# Side-chain chemistry at an antibody interface with an Actinomycetota nucleotidyltransferase

A surface that mixes hydrophobic side chains, charged groups and exposed backbone poses a problem for a binder: covering the nonpolar parts can strip water from polar neighbours, which then need new partners. The target here, a nucleotidyltransferase from Actinomycetota, presents such a surface to an antibody Fv. All structures and binding outcomes described are computed, not measured.

Target sequence: MNAPRPALVEQGFDGAPRVVNRQLVAVVREEWRVVDRWWTEEPVDRRYFDVVLESGQNVCVYRDQEASSWFTQNA

Starting Fv: VH: QVQLVQSGAEVKKPGASVKVSCKAFGYTFTDYGMHWVRQAPGQGLEWVGWINPKSGETNYAQKFQGRVTMTRDTSISTAYMELSRLRSDDTAVYYCARSDITTNPFDIWGQGTMVTVSS VL: DIQMTQSPSSVSASVGDRVTIACRASESVYIFLNWYQQRPGKAPQLLIYAANKLQSGVPSRFSGSGSGTDFTLTINSLQPEDFATYYCQQVFKQSVTFGGGTKLEIK

Predicted starting complex, target first:
Amino acid sequence: MNAPRPALVEQGFDGAPRVVNRQLVAVVREEWRVVDRWWTEEPVDRRYFDVVLESGQNVCVYRDQEASSWFTQNA
Amino acid sequence: QVQLVQSGAEVKKPGASVKVSCKAFGYTFTDYGMHWVRQAPGQGLEWVGWINPKSGETNYAQKFQGRVTMTRDTSISTAYMELSRLRSDDTAVYYCARSDITTNPFDIWGQGTMVTVSS
Amino acid sequence: DIQMTQSPSSVSASVGDRVTIACRASESVYIFLNWYQQRPGKAPQLLIYAANKLQSGVPSRFSGSGSGTDFTLTINSLQPEDFATYYCQQVFKQSVTFGGGTKLEIK
Repeated sequence: MNAPRPALVEQGFDGAPRVVNRQLVAVVREEWRVVDRWWTEEPVDRRYFDVVLESGQNVCVYRDQEASSWFTQNA
Repeated sequence: QVQLVQSGAEVKKPGASVKVSCKAFGYTFTDYGMHWVRQAPGQGLEWVGWINPKSGETNYAQKFQGRVTMTRDTSISTAYMELSRLRSDDTAVYYCARSDITTNPFDIWGQGTMVTVSS
Repeated sequence: DIQMTQSPSSVSASVGDRVTIACRASESVYIFLNWYQQRPGKAPQLLIYAANKLQSGVPSRFSGSGSGTDFTLTINSLQPEDFATYYCQQVFKQSVTFGGGTKLEIK
């Protein structure tokens, strides 16, 4: 089970990540938004990015829109 | 051939609004971001804002927050910028320009739309 | 917003000269720095992206260098068509900003 890890992300004008944990993003392959549980006390609103870092590593990064915080999950 | 074609020149009085259009040809409109950039006569380039044509999400330069609205109609591959409460220092050429996702260069620009605001 | 300072604001040069134009960011923009050429009455045209990558169709006499806060556009062996205004642009932050421009004039 890959628990999300907090990440340091610099984002651009479009909300896309530019730098993830001090590594440049070389490619943003895909982005999508997950909105769920809006009827509960713990709604989910996340923007996901499937990225390739300058190291060649594939990483899934998301922003929790409510908390304005970023997380990584290994691909 | 990839191009952006903008609406014609506008002359407006102070306090009015203007809406400039930018129609995309030769590419999938929703795959690229759309920006608006203005240039007052004899001056440099100034970013006004951006719209995601797929989602409709926008981001405006702080200077224009509250006066600019960017929209699009995906059925005709057209982006719009509306600027309200015009004043004489809004006189400029307004460009649309597209950007890609990664390093975000503005690789295709419209021909520009002159907006003149005079009392 | 990140301020982008270009220098010089203008330069006079001759065909065949080598010209350098500087662009300084008020904080690091990493490599998210682009250069544009604008001829009078025309829209800007992309020259360099990601600090040092040449856009397709742009002559190899143009080159970009730098990262972080200090960037340079170099034009080797100026041609008559190179007399124009040049702008740097950062796309790193949530606000996009341009430098003030450098006008390159024939001597």

Numbering is sequential along each chain. Binder residues are labelled VH or VL, and unlabelled residues belong to the target. Each trial edits the template, meaning the best design so far.

## The pocket around Phe13

At the start, the target loop residue Phe13 lies against VH His35, VH Trp47, VH Trp50, VH Asn104, VL Val91 and VL Val96.

In trial 1, the variant combining VH Ser99 to Arg and VH Thr102 to Asp shows a predicted loss of affinity. The original CDR-H3 residues only graze Phe13 and Val28, respectively. The variant cannot be placed reliably on the target, so contacts offer no explanation, although new charges beside hydrophobic groups may be costly.

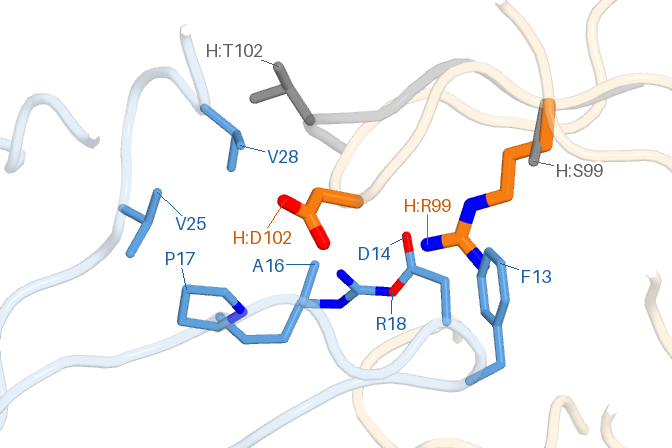
VH Ser99 to Arg and VH Thr102 to Asp, laid onto the template pose near Phe13, Arg18 and Val28, with old side chains gray, new ones orange and target residues blue. In every panel, a dashed line is a polar contact in that particular model; the description keeps to bonds found in a majority of the models.

Introduced in trial 2, VH Trp50 to His compromises the computed affinity. Both rings at this CDR-H2 position rest against Phe13 and Asp14. The smaller, more polar imidazole presumably covers them less effectively than the indole.

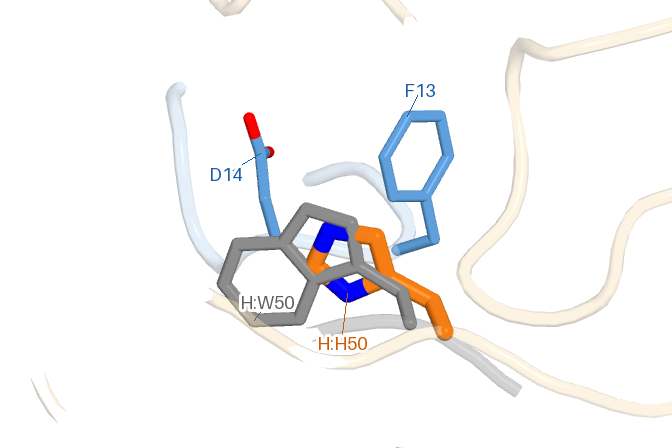
VH Trp50 to His beside Phe13 and Asp14.

## CDR-L3 and the target loop

Trial 3 pairs VH Asn52 to Tyr with VL Phe92 to Arg, and the prediction is a probable loss of affinity. In the template, VH Asn52 of CDR-H2 brushes Glu31, while VL Phe92 lies across Glu10, Arg18 and Val19. Replacing that ring with a cation near Arg18 could be unfavourable, but the variant has no dependable pose and neither edit is tested alone.

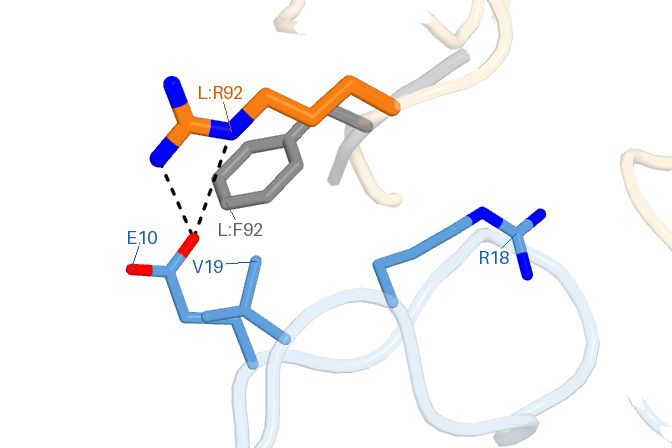
VL Phe92 to Arg with Glu10, Arg18 and Val19.

In trial 4, the variant VL Lys93 to Gly shows a predicted gain in affinity. The salt bridge to Glu10 disappears, while the backbone-to-backbone hydrogen bond with Phe13 persists. Neighbouring VL Gln94 exchanges its packing against Gln11 and Gly12 for a hydrogen bond to the Gln11 backbone. Glycine's conformational freedom may let CDR-L3 fit the target's main chain better, outweighing the ion pair. The edit enters the template.

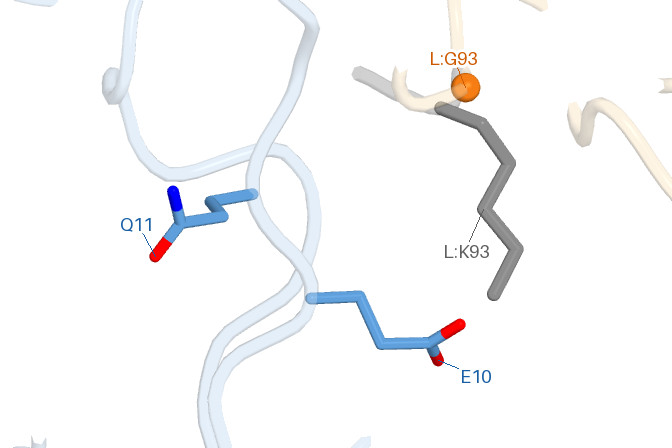
VL Lys93 to Gly near Glu10 and Gln11.

Introduced in trial 5, VL Val91 to Leu lowers the modelled affinity. Both residues hydrogen-bond to Arg18 through their backbone. Leucine adds a Phe13 contact that valine lacks in this template, but VL Gln94 loses its bond to Gln11, suggesting that the extra bulk displaces the loop.

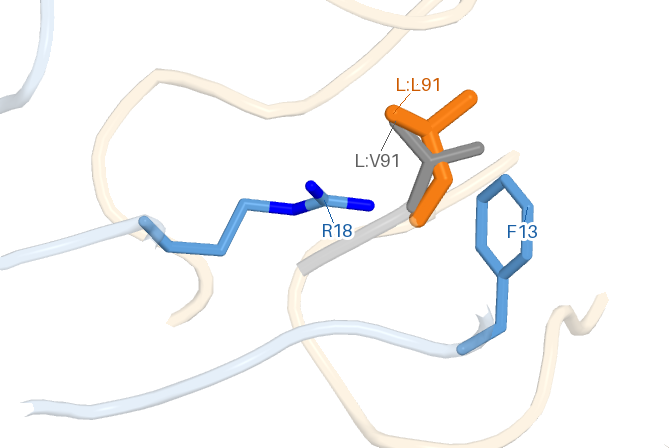
VL Val91 to Leu with Phe13 and Arg18.

## The surroundings of Arg18

For trial 6, VH Asn104 to Thr with VL Tyr30 to Met, the computed result is probably weaker binding. Threonine in CDR-H3 still touches Phe13 but lacks asparagine's hydrogen bond to Arg18. Methionine in CDR-L1 still covers Val19 and Leu24 but lacks tyrosine's bond to Glu10. The bond from VL Gln94 to Gln11 also goes. Retained packing apparently does not compensate for these polar losses.

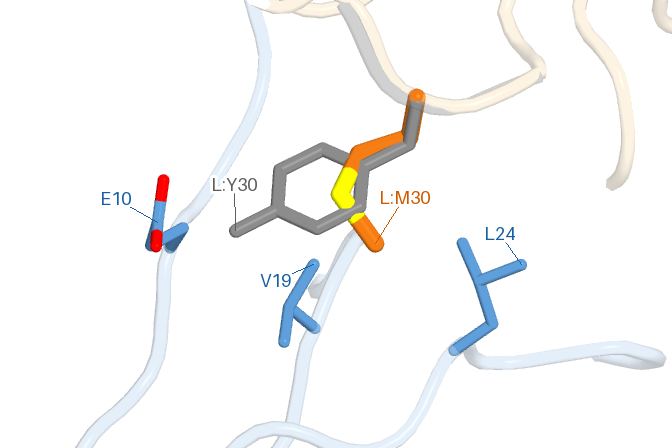
VL Tyr30 to Met with Glu10, Val19 and Leu24.

In trial 7, the variant carrying VH Asn104 to Thr and VL Phe92 to Tyr shows a predicted affinity loss. Threonine again keeps the Phe13 contact and forfeits the Arg18 bond. Tyrosine stays against Arg18 and hydrogen-bonds to Glu10, but gives up phenylalanine's contact with Val19. Either edit could be responsible.

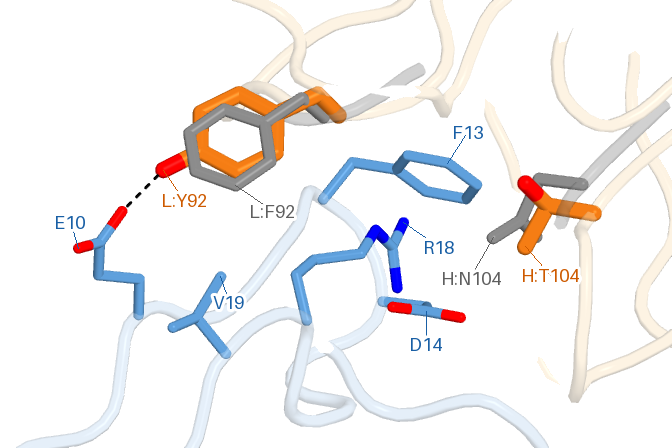
VH Asn104 to Thr and VL Phe92 to Tyr among Glu10, Phe13, Arg18 and Val19.

Introduced together in trial 8, VL Val91 to Ile and VL Gly93 to Lys reduce the expected affinity. Isoleucine preserves the backbone bond to Arg18. Lysine recovers the Glu10 salt bridge, but its backbone bond with Phe13 is absent, VL Gln94 reverts from hydrogen bonding to packing, and VH Ile101 leaves Val28. This agrees with trial 4, although isoleucine may contribute.

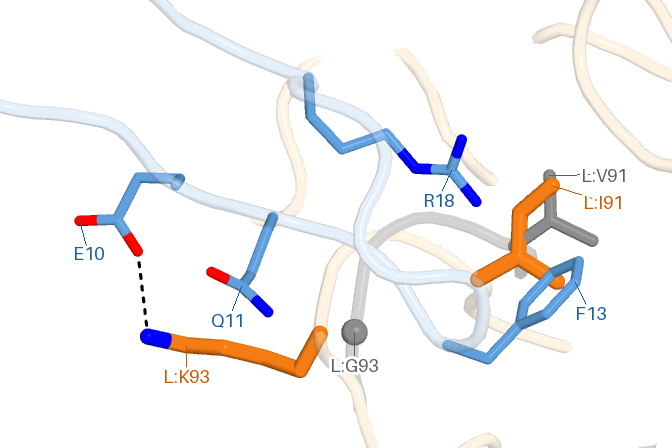
VL Val91 to Ile and VL Gly93 to Lys with Glu10, Gln11, Phe13 and Arg18.

Trial 9 combines VL Phe32 to Trp with VL Val91 to Thr, and the prediction is a probable gain in affinity. The larger CDR-L1 ring keeps its contact with Arg18 and also reaches Leu24. Threonine, close to valine in size, retains the backbone bond to Arg18, and the VL Phe92 backbone now bonds to that arginine too. An indole is well suited to spanning cationic and aliphatic side chains, but the edits' effects cannot be separated. Both join the template.

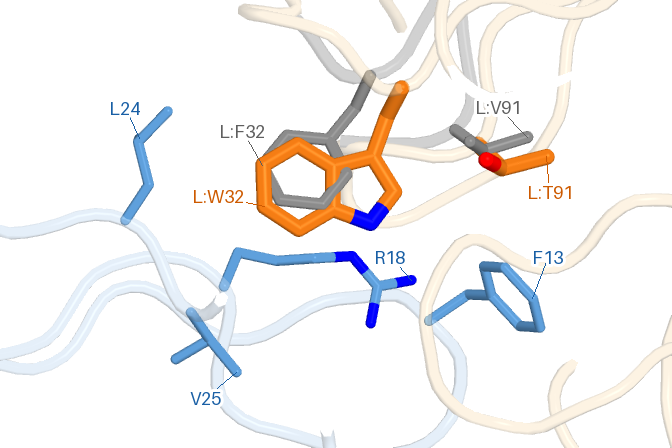
VL Phe32 to Trp and VL Val91 to Thr near Phe13, Arg18 and Leu24.

In trial 10, the variant with VH Asn104 to His and VL Tyr30 to Leu shows a predicted drop in affinity. The template asparagine now hydrogen-bonds to both Asp14 and Arg18; histidine keeps the Asp14 bond and Phe13 packing but misses Arg18. Leucine holds Leu24 without reaching Val19. Although VL Phe92 gains Leu24, CDR-H3 loses contacts with Ala16, Val27 and the Val28 backbone, so the cost may be distributed.

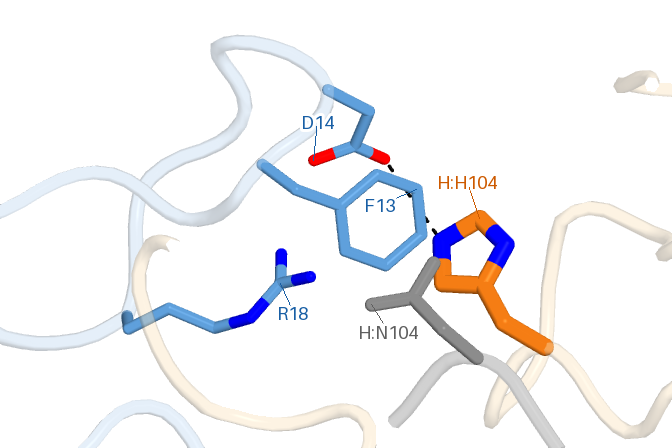
VH Asn104 to His with Phe13, Asp14 and Arg18.

Introduced in trial 11, VH Asn104 to Arg and VL Thr91 to Glu severely compromise the computed affinity. Arginine makes no lasting contact where asparagine engages Phe13, Asp14 and Arg18. Glutamate keeps the backbone bond to Arg18 without adding a salt bridge. VL Trp32 picks up Val19, but CDR-H3 loses contacts with Ala16 and Val28. Long, charged side chains probably fit this region poorly.

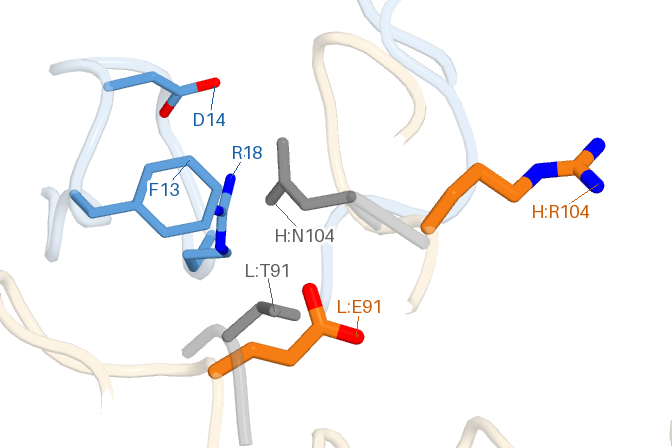
VH Asn104 to Arg and VL Thr91 to Glu around Phe13, Asp14 and Arg18.

For trial 12, VH Asn104 to Met alone, the modelled result is probably a loss of affinity. Methionine touches Phe13 but replaces neither the Asp14 nor the Arg18 hydrogen bond, and VH Ile101 parts from Ala16, Val28 and Glu31. Every replacement tried here loses the Arg18 bond, suggesting that a compact amide, both donor and acceptor, suits these oppositely charged neighbours.

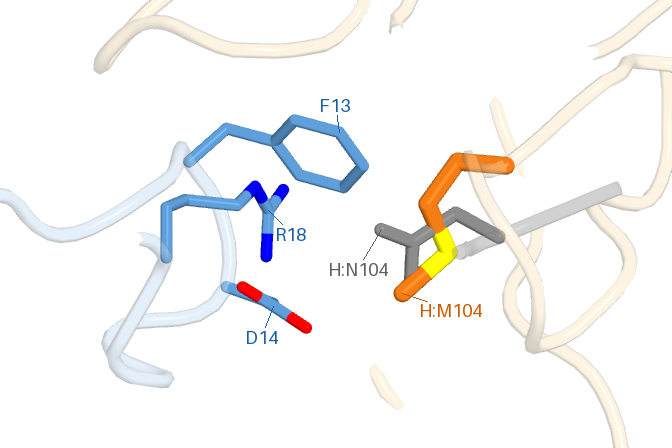
VH Asn104 to Met beside Phe13, Asp14 and Arg18.

## CDR-H1 against Phe13

In trial 13, the variant VH His35 to Thr shows a predicted loss of affinity. Histidine rests against Phe13, whereas threonine scarcely reaches it, probably leaving the pocket underfilled. VL Thr91 gains contact with that ring, but VH Thr102 loses Val27 and its bond to the Val28 backbone, and VL Gln94 loses its Gln11 bond.

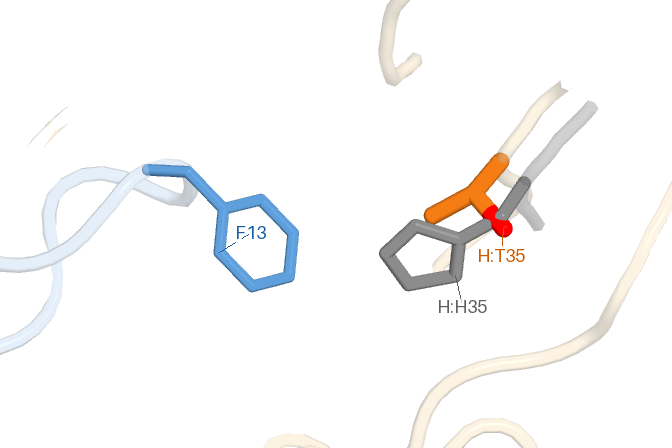
VH His35 to Thr beside Phe13.

## The surface around Leu24 and Ala26

Introduced in trial 14, VL Tyr30 to Leu and VL Trp32 to Thr greatly weaken the predicted affinity. Leucine again retains Leu24 and loses Val19, while threonine keeps none of tryptophan's hold on Arg18 and Leu24. VH Ile101 also loses Ala16, Val28 and Glu31. Removing both rings probably leaves CDR-L1 with too little surface to cover this patch.

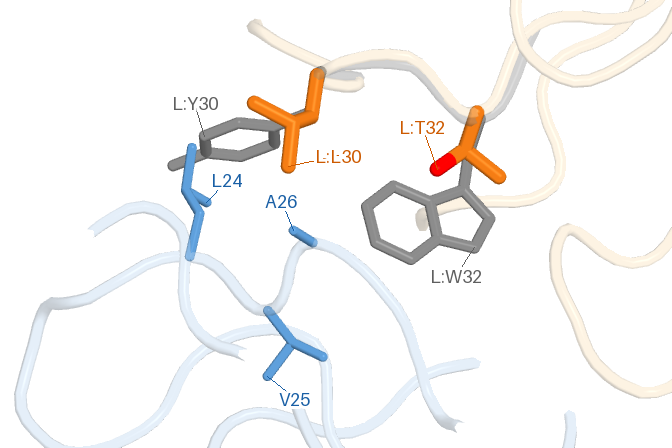
VL Tyr30 to Leu and VL Trp32 to Thr near Leu24, Val25 and Ala26, with the template laid onto the variant pose.

For trial 15, VL Tyr30 to Arg, the prediction is probably no real difference in affinity. Arginine keeps Leu24, loses Val19 and forms a salt bridge with Glu10, while VL Phe92 loses its backbone bond to Arg18. These changes appear to cancel, and the template keeps tyrosine.

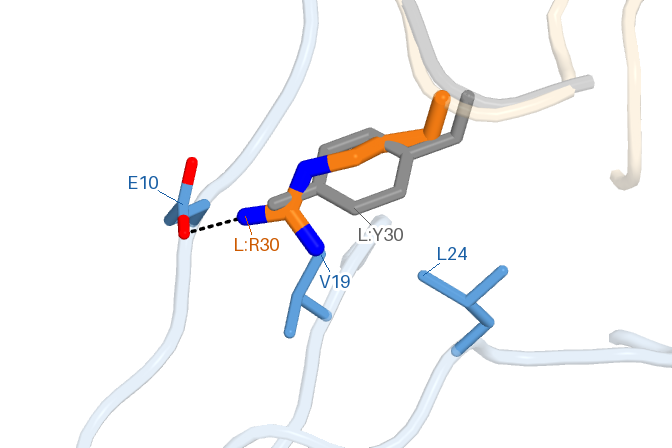
VL Tyr30 to Arg with Glu10, Val19 and Leu24.

In trial 16, the variant VH Thr103 to Phe shows a predicted gain in affinity. Threonine at this CDR-H3 position has no persistent target partner, whereas phenylalanine reaches Ala26. The added nonpolar contact plausibly outweighs the lost contact between VH Ile101 and Glu31. The edit is retained.

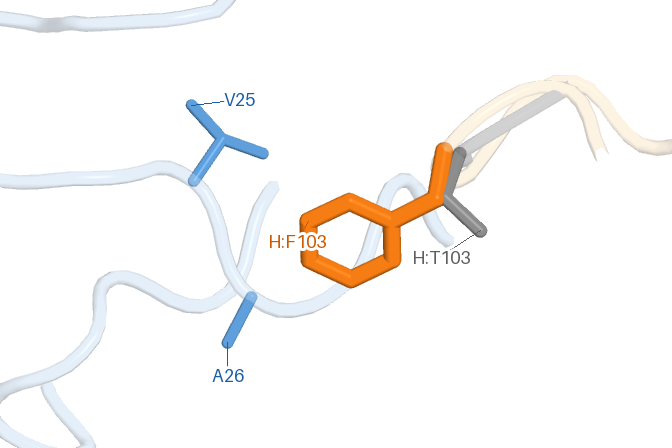
VH Thr103 to Phe beside Val25 and Ala26.

## The interface as a whole

The best design carries VH Thr103 to Phe, VL Phe32 to Trp, VL Val91 to Thr and VL Lys93 to Gly. It is predicted to bind far better than the starting Fv, with a confidently modelled interface.

Final Fv: VH: QVQLVQSGAEVKKPGASVKVSCKAFGYTFTDYGMHWVRQAPGQGLEWVGWINPKSGETNYAQKFQGRVTMTRDTSISTAYMELSRLRSDDTAVYYCARSDITFNPFDIWGQGTMVTVSS VL: DIQMTQSPSSVSASVGDRVTIACRASESVYIWLNWYQQRPGKAPQLLIYAANKLQSGVPSRFSGSGSGTDFTLTINSLQPEDFATYYCQQTFGQSVTFGGGTKLEIK

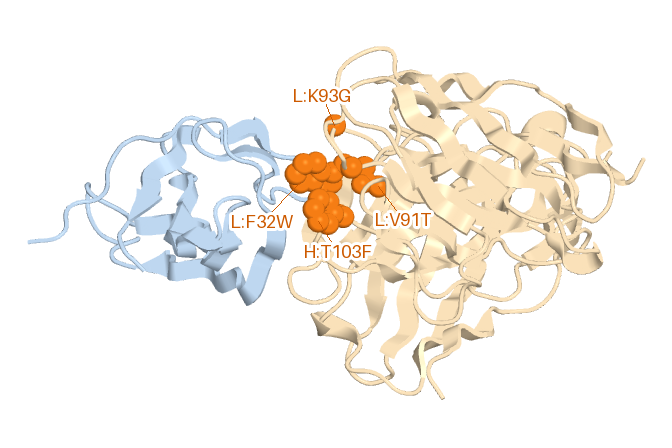
The final complex, with the target pale blue, the binder pale orange and side chains that differ from the start as orange spheres.

The predictions favour enclosing Phe13 with rings at VH His35 and VH Trp50, alongside a small amide at VH Asn104 that bonds to Asp14 and Arg18. Across Arg18, Val19 and Leu24 they favour aromatic cover from VL Trp32 and VL Phe92 beside a compact VL Thr91, although that evidence comes mostly from paired edits. VL Tyr30 tolerates arginine. Flexibility at VL Gly93 appears to help backbone recognition, and a hydrophobic ring at VH Phe103 extends the interface to Ala26. The salt bridge from VH Glu57 to Arg47 and the bond from VH Asn59 to the Phe13 backbone persist but are untested.

The predictions disfavour shrinking the rings around Phe13, replacing VH Asn104, enlarging VL position 91, removing both CDR-L1 aromatics, and pursuing a Glu10 salt bridge at the expense of backbone fit in CDR-L3.